# Fitting a minibinder to an N-acetyltransferase domain

The surface we are looking at belongs to an N-acetyltransferase domain-containing protein. It is a patchwork of helices and loops, with small hydrophobic side chains, an aromatic ring and several acidic groups. Across it lay a 65-residue minibinder with two helices.

Target sequence: MSPSLTVRRIAADQGAVFRELRTASLREAPYAFGETLEDALSADAATFDATAAEHAVSFIATTFILYTEGHPAGLVEAYFDDTAARRAFVCELWVAPAVRHLRGGELLVDTASAWLAGEGAMEIYAWVADANRNAMRFYEALGFGPTGEHRRVVRAPEQAESLLVRHVPTTSQVFQQ

Starting binder: MRKPRKDMTPEEREAFKAELVGILLKELAELIRKFANGESGNMTEEQFQRWVQLGIRAIERVLAS

The predicted pose of the binder on its target:
Amino acid sequence: MSPSLTVRRIAADQGAVFRELRTASLREAPYAFGETLEDALSADAATFDATAAEHAVSFIATTFILYTEGHPAGLVEAYFDDTAARRAFVCELWVAPAVRHLRGGELLVDTASAWLAGEGAMEIYAWVADANRNAMRFYEALGFGPTGEHRRVVRAPEQAESLLVRHVPTTSQVFQQ
Amino acid sequence: MRKPRKDMTPEEREAFKAELVGILLKELAELIRKFANGESGNMTEEQFQRWVQLGIRAIERVLAS
């Protein structure tokens, strides 16, 4: 019997779950995210509780949690940036190694993309480290392509990231009367 | 098996809704403040109105829950 996978938006009372998943992601890949493991471990429970409450209801930013057989096993963040363009992003994607073979990352990104599209996004962006060939292939398989925009990673400035974009299909379906 | 949040009394549920609406009102107020102060870059009035409507719908969803 194959394990069931579900993705749900973070609930306001899931600060502890959020903390556990973020800590696990930083232990696996301390340089792949914008904060260090030390920063995450030093943050108190109130910080994670406040973010969970915010992301449970926000129209600007949220987190989706992957579950396998009812157990939290991954996450992704979705948000609109604070630029004039208000570009829509997915970020902080992580799936626990033990369940990585089950397409949970695809389900997370598809769910986050649907939320961003429902909030009005026409394009969905992701920053991906140039050196992370597996992530590049993963995002390309989901229809992301290069924009030509690059940046250096703040905590590892010799590391570069490329901005990828996926275009949301137009919802111009005409309902016949 | 996780438990739903059934332990709240009706009064506790209404207080929790009010807290969530408060979060949304702070987000909406910051959006409005930035636009009114010219801090939203080249955001058009049409784009601003769309974002305000998204915030209003989010508040309505919490109140309906």

Every structure and effect you will meet came from computer prediction, not measurement. Each candidate carried replacements in the binder and was compared with the current lead, initially the starting design.

## 1. Glu27→Ala/Ser40→Tyr

Binder Glu27, in the first helix, hydrogen-bonded to target Ser58 and the Phe59 backbone, packing against both and Ile60, near the like-charged Glu54. Binder Ser40, in a loop, grazed target Ala84. In silico, the pair lowered affinity sharply. No reliable pose emerged, plausibly because alanine could not supply those hydrogen bonds, though tyrosine may have contributed.

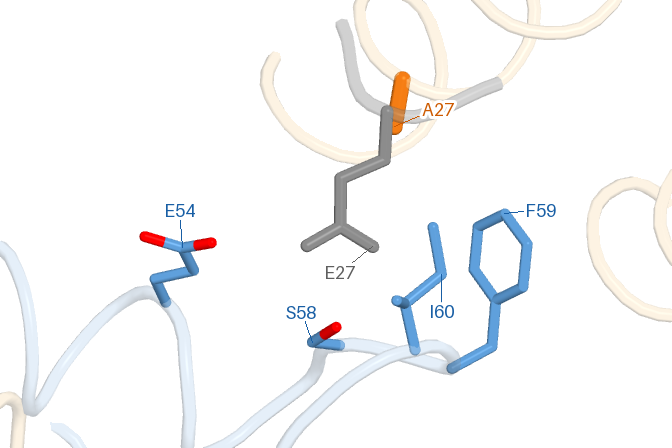
Glu27→Ala, overlaid on the earlier pose, with the old side chain gray, the new one orange, and target Glu54, Ser58, Phe59 and Ile60 blue. Each close-up shows one of several predicted models, with close polar atoms joined by dashes; the text follows the consensus of the predictions, so the two can differ.

## 2. Leu28→Met/Ala58→Val

From opposite helices, binder Leu28 brushed target Phe59 and binder Ala58 rested against it. This candidate was predicted to engage the target much less strongly than the current lead. Its placement was uncertain; perhaps the space beside that ring suited neither new shape.

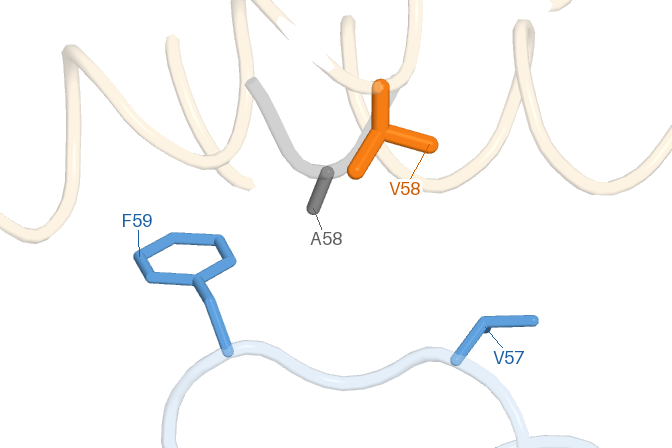
Ala58→Val, overlaid on the earlier pose, beside target Val57 and Phe59.

## 3. Arg2→Asn/Lys34→Met/Leu54→Tyr/Ala58→Leu

Binder Arg2 had no stable partner, while Lys34 formed a salt bridge with target Asp82. Binder Leu54 and Ala58 leaned on target Glu119 and Phe59, respectively. There was reason to expect far weaker binding. The model found no convincing arrangement, and the loss of lysine's charge was only one possible cause.

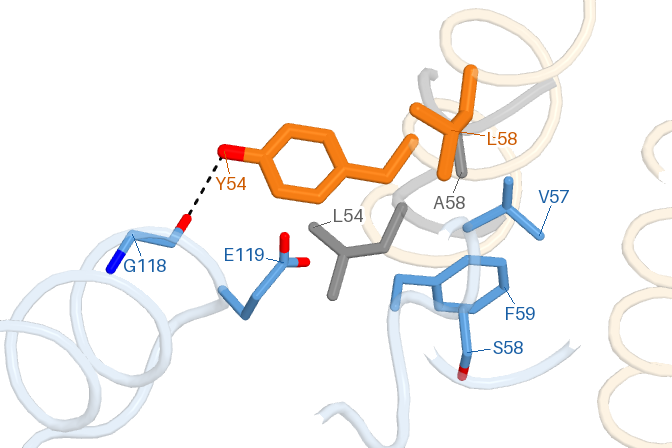
Leu54→Tyr and Ala58→Leu near target Val57, Ser58, Phe59, Gly118 and Glu119.

## 4. Arg2→Leu/Arg5→Trp/Leu28→Phe/Gly41→Val

Neither binder arginine held a steady contact, and binder Leu28 and Gly41 only skimmed target Phe59 and Ala84, respectively. The result was a large loss of predicted affinity. No dependable pose formed, which such slight original contacts did not explain.

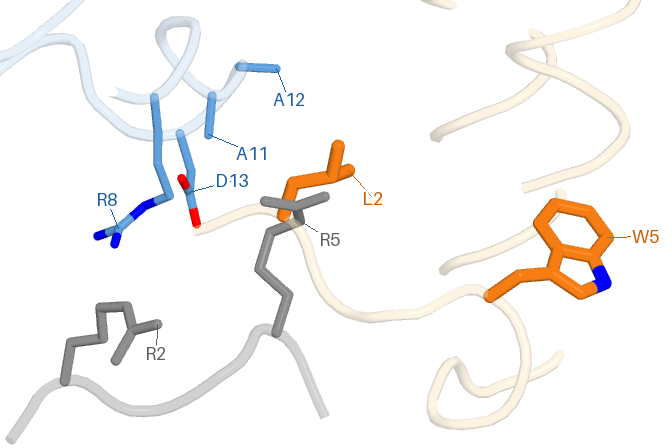
Arg2→Leu and Arg5→Trp, overlaid on the earlier pose, near target Arg8, Ala11, Ala12 and Asp13.

## 5. Leu20→Glu/Gly41→Ser/Leu54→Gln/Arg61→Met

Binder Leu20 packed against target Val57, and binder Leu54 against Glu119. The binder's Gly41 and Arg61 lightly touched target Ala84 and Glu119, respectively. Predicted affinity went down.

Binder Gln54 gained a hydrogen bond to the target's Glu119 backbone, but binder Arg50 lost its own, and the second helix's packing on target Val57 and Phe59 thinned. Binder Glu20 still met Val57, probably a poor setting for a charge.

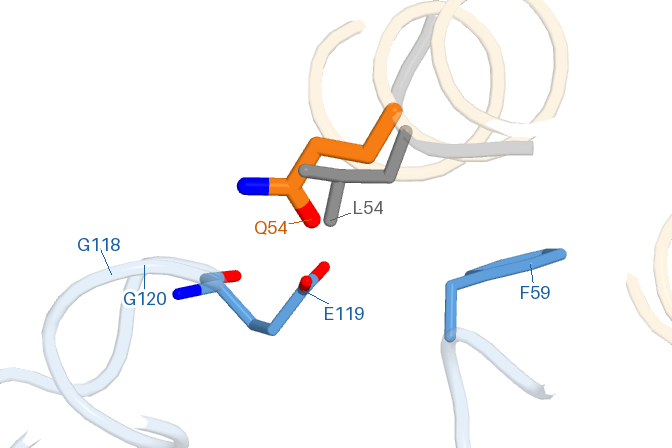
Leu54→Gln near target Phe59, Gly118, Glu119 and Gly120.

## 6. Glu27→Met

Here binder Glu27, the hydrogen-bond partner of target Ser58 and Phe59, was replaced alone. The modelled interaction lost much of its strength, and no pose could be trusted. Methionine offered similar length without the carboxylate, so the hydrogen bonds apparently mattered more than any repulsion from target Glu54.

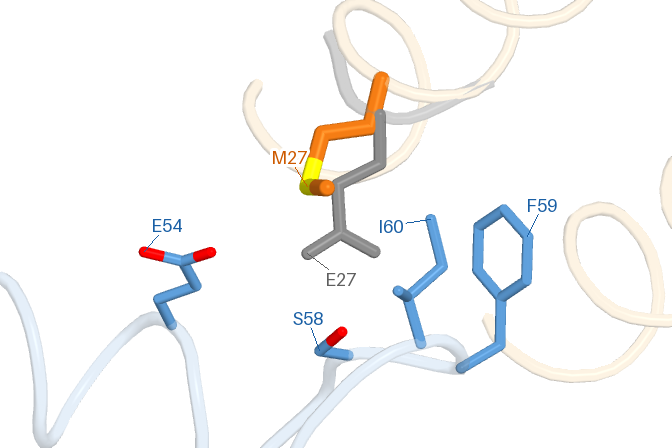
Glu27→Met, overlaid on the earlier pose, beside target Glu54, Ser58, Phe59 and Ile60.

## 7. Lys6→Glu/Ala58→Ser

Binder Lys6 had no regular contact, and binder Ala58 sat against target Phe59. In silico, these replacements raised affinity, and the candidate became the current lead.

Binder Ser58 only grazed target Val57 and Phe59, while Glu6 lay near the like-charged target Asp13, so neither was an obvious asset. However, binder Arg2 and Arg5 now made backbone hydrogen bonds to target Asp49 and Asp13, respectively, and binder Leu20 reached Ala12. The gain may have come from this settling of the binder's N-terminal region.

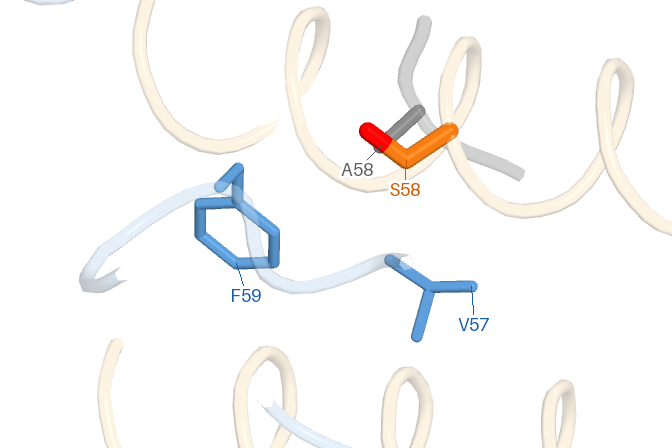
Ala58→Ser beside target Val57 and Phe59.

## 8. Glu27→Arg/Ser40→Ala/Gly55→His/Ser58→Arg

Binder Glu27 held its hydrogen bonds to the target loop. The other three made only glancing contacts: Ser40 with target Ala84, Gly55 with Phe59, and binder Ser58 with Val57 and Phe59. This candidate was computed to engage far less strongly than the current lead, with no credible pose. Losing the carboxylate again was a likely cause, although added bulk near Phe59 could also have hurt.

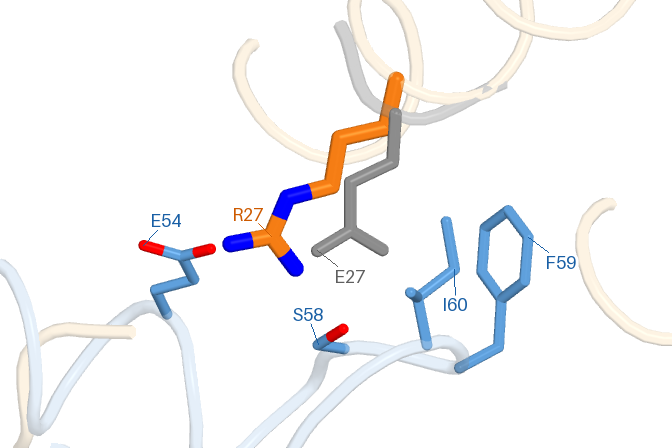
Glu27→Arg, overlaid on the earlier pose, beside target Glu54, Ser58, Phe59 and Ile60.

## 9. Ile23→Thr

Binder Ile23, in the first helix, packed against Ala53 and Glu54 on a target helix. There was reason to expect that threonine made binding much weaker. It kept the Glu54 contact but lost Ala53, suggesting that a smaller, more polar side chain covered this patch poorly.

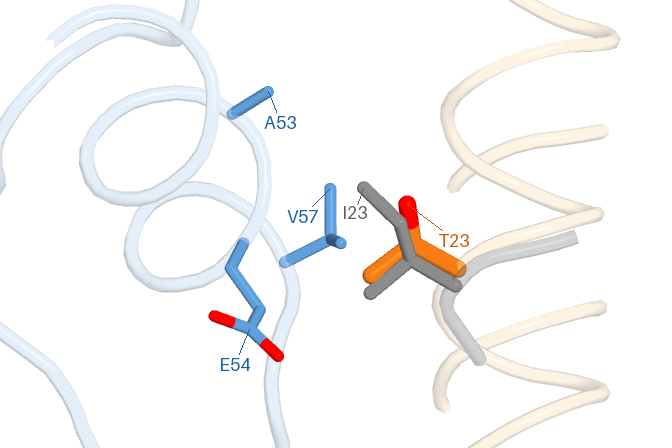
Ile23→Thr against target Ala53, Glu54 and Val57.

## 10. Arg2→Glu/Leu24→Met

Binder Arg2 made its backbone hydrogen bond to target Asp49, and binder Leu24 lay on Val57 and Phe59. The pair brought a steep predicted loss of affinity. The binder's position was unresolved; an acid near target Asp49 and a more flexible hydrophobic side chain were both plausible culprits.

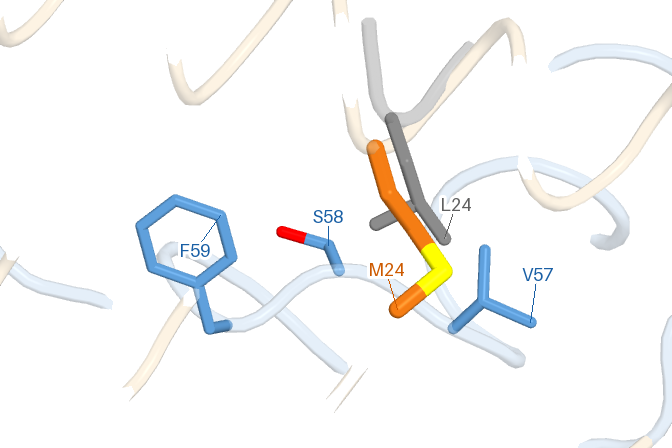
Leu24→Met beside target Val57, Ser58 and Phe59.

## 11. Arg5→Asn/Leu31→Trp

Binder Arg5 bonded through its backbone to target Asp13, while binder Leu31 just reached Phe59 and Arg86. Predicted affinity fell a long way. No reliable complex appeared, possibly because tryptophan was too large there, though it was never tested alone.

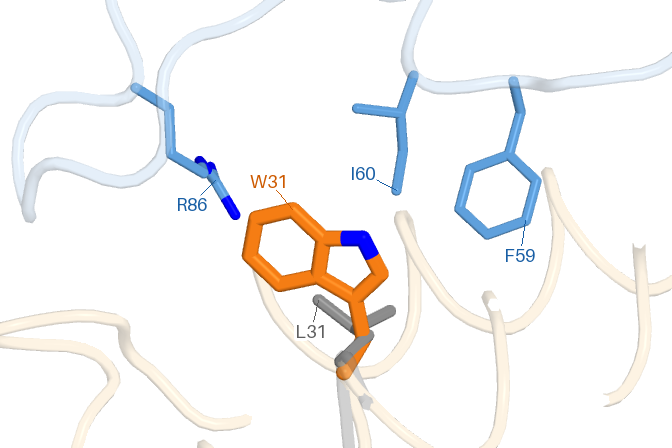
Leu31→Trp near target Phe59, Ile60 and Arg86.

## 12. Phe16→Leu

Binder Phe16, in the first helix, rested on target Ala12. With leucine, the modelled interaction gained strength, making this the current lead. Leucine touched the same alanine, so the contacts offered no explanation; a smaller hydrophobic group may simply have fitted more comfortably.

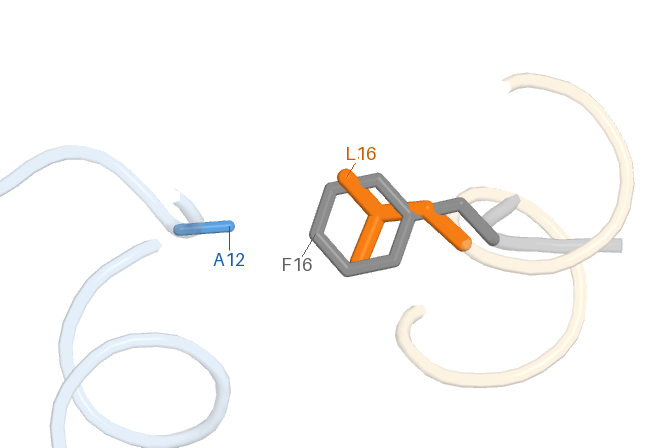
Phe16→Leu beside target Ala12.

## 13. Arg2→Tyr/Leu54→Glu

Binder Arg2 hydrogen-bonded to target Asp49, and binder Leu54 packed against Glu119. In silico, the two replacements lowered affinity greatly.

Binder Tyr2 lay on target Ala12 and Asp13 instead, and the bond from binder Arg5 to Asp13 vanished. Binder Glu54 touched target Phe59 and Glu119, bringing two acids together. Both the loosened N-terminus and repulsion could have contributed.

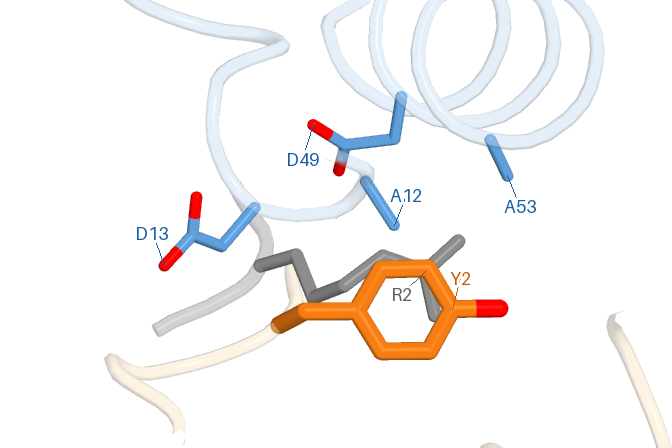
Arg2→Tyr near target Ala12, Asp13, Asp49 and Ala53.

## 14. Arg5→Tyr/Leu28→Ile/Trp51→Met/Leu54→Arg

Binder Arg5 bonded to target Asp13, and Leu28 brushed target Phe59. In the binder's second helix, Trp51 covered target Phe59 and Phe80, and Leu54 met Glu119. This candidate was predicted to engage more strongly, and became the current lead.

Binder Arg54 formed a salt bridge with target Glu119 and a hydrogen bond to the Gly118 backbone. Binder Ile28 packed against Phe59, which Met51 hardly reached, and Tyr5 preserved the backbone bond. The complementary charge was an attractive explanation, but no replacement was isolated.

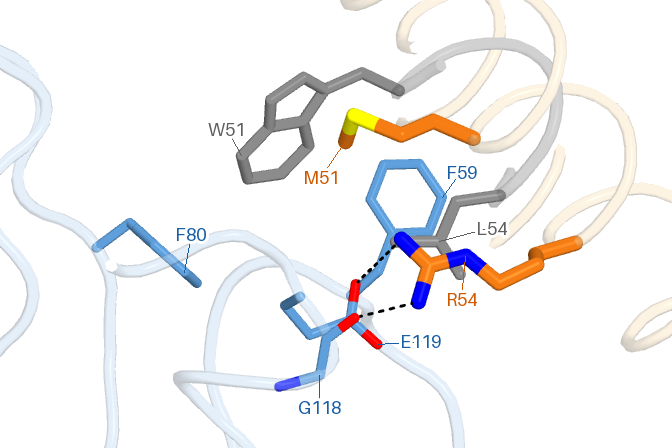
Trp51→Met and Leu54→Arg near target Phe59, Phe80, Gly118 and Glu119.

## 15. Arg2→Met/Glu19→Arg/Leu20→Ala/Ile23→Leu

Binder Arg2 now hydrogen-bonded to target Ala12 and Asp49, and Glu19 skimmed target Ala50 and Ala53. Binder Leu20 and Ile23 shared target Ala53 and Val57, also reaching Ala12 and Glu54, respectively. There was reason to expect much weaker binding.

Binder Met2 merely touched target Asp13, and Arg19 found no steady partner. Binder Ala20 retained only Val57, and Leu23 only Ala53. Lost hydrogen bonds and thinner packing probably acted together.

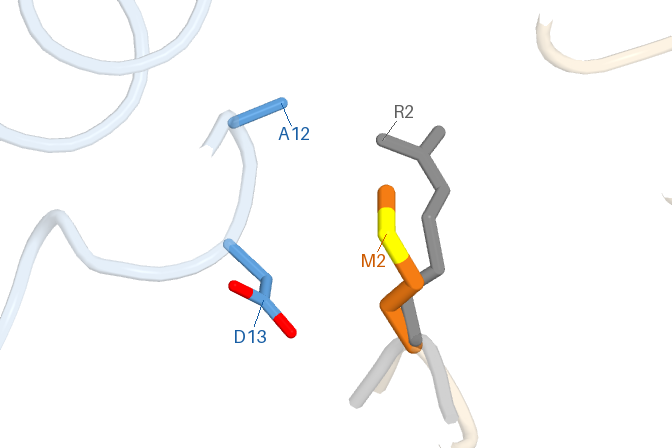
Arg2→Met near target Ala12 and Asp13, with the old binder overlaid on the new pose.

## What the predictions favor

The best design was candidate 14, which also inherited Lys6→Glu/Phe16→Leu/Ala58→Ser. It had a confidently modelled interface and far higher predicted affinity than the start.

Final binder: MRKPYEDMTPEEREALKAELVGILLKEIAELIRKFANGESGNMTEEQFQRMVQRGIRSIERVLAS

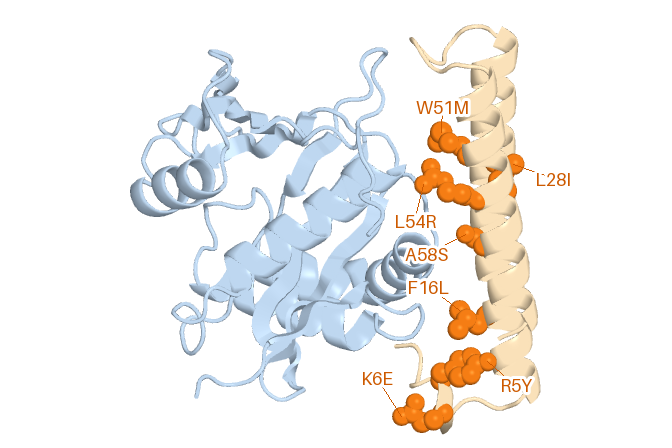
The final complex, with the target pale blue, the binder pale orange, and side chains differing from the start as orange spheres.

The predictions favored a hydrophobic first helix, with leucines at binder positions 16, 20 and 24 and isoleucines at 23 and 28, covering target Ala12, Ala53, Val57 and Phe59. Alongside these, they favored binder Glu27 for its hydrogen bonds to target Ser58 and the Phe59 backbone. Single replacements supported the choices at 16, 23 and 27 most directly.

Around that core, combined replacements pointed to basic side chains facing the target's acids: binder Arg2 at Asp49, Lys34 at Asp82 and Arg54 at Glu119. They also hinted that binder position 58 should stay small. The changes to avoid, by these predictions, were removing Glu27's carboxylate, making Ile23 smaller and polar, and, less certainly, placing acids at binder positions 2, 20 or 54.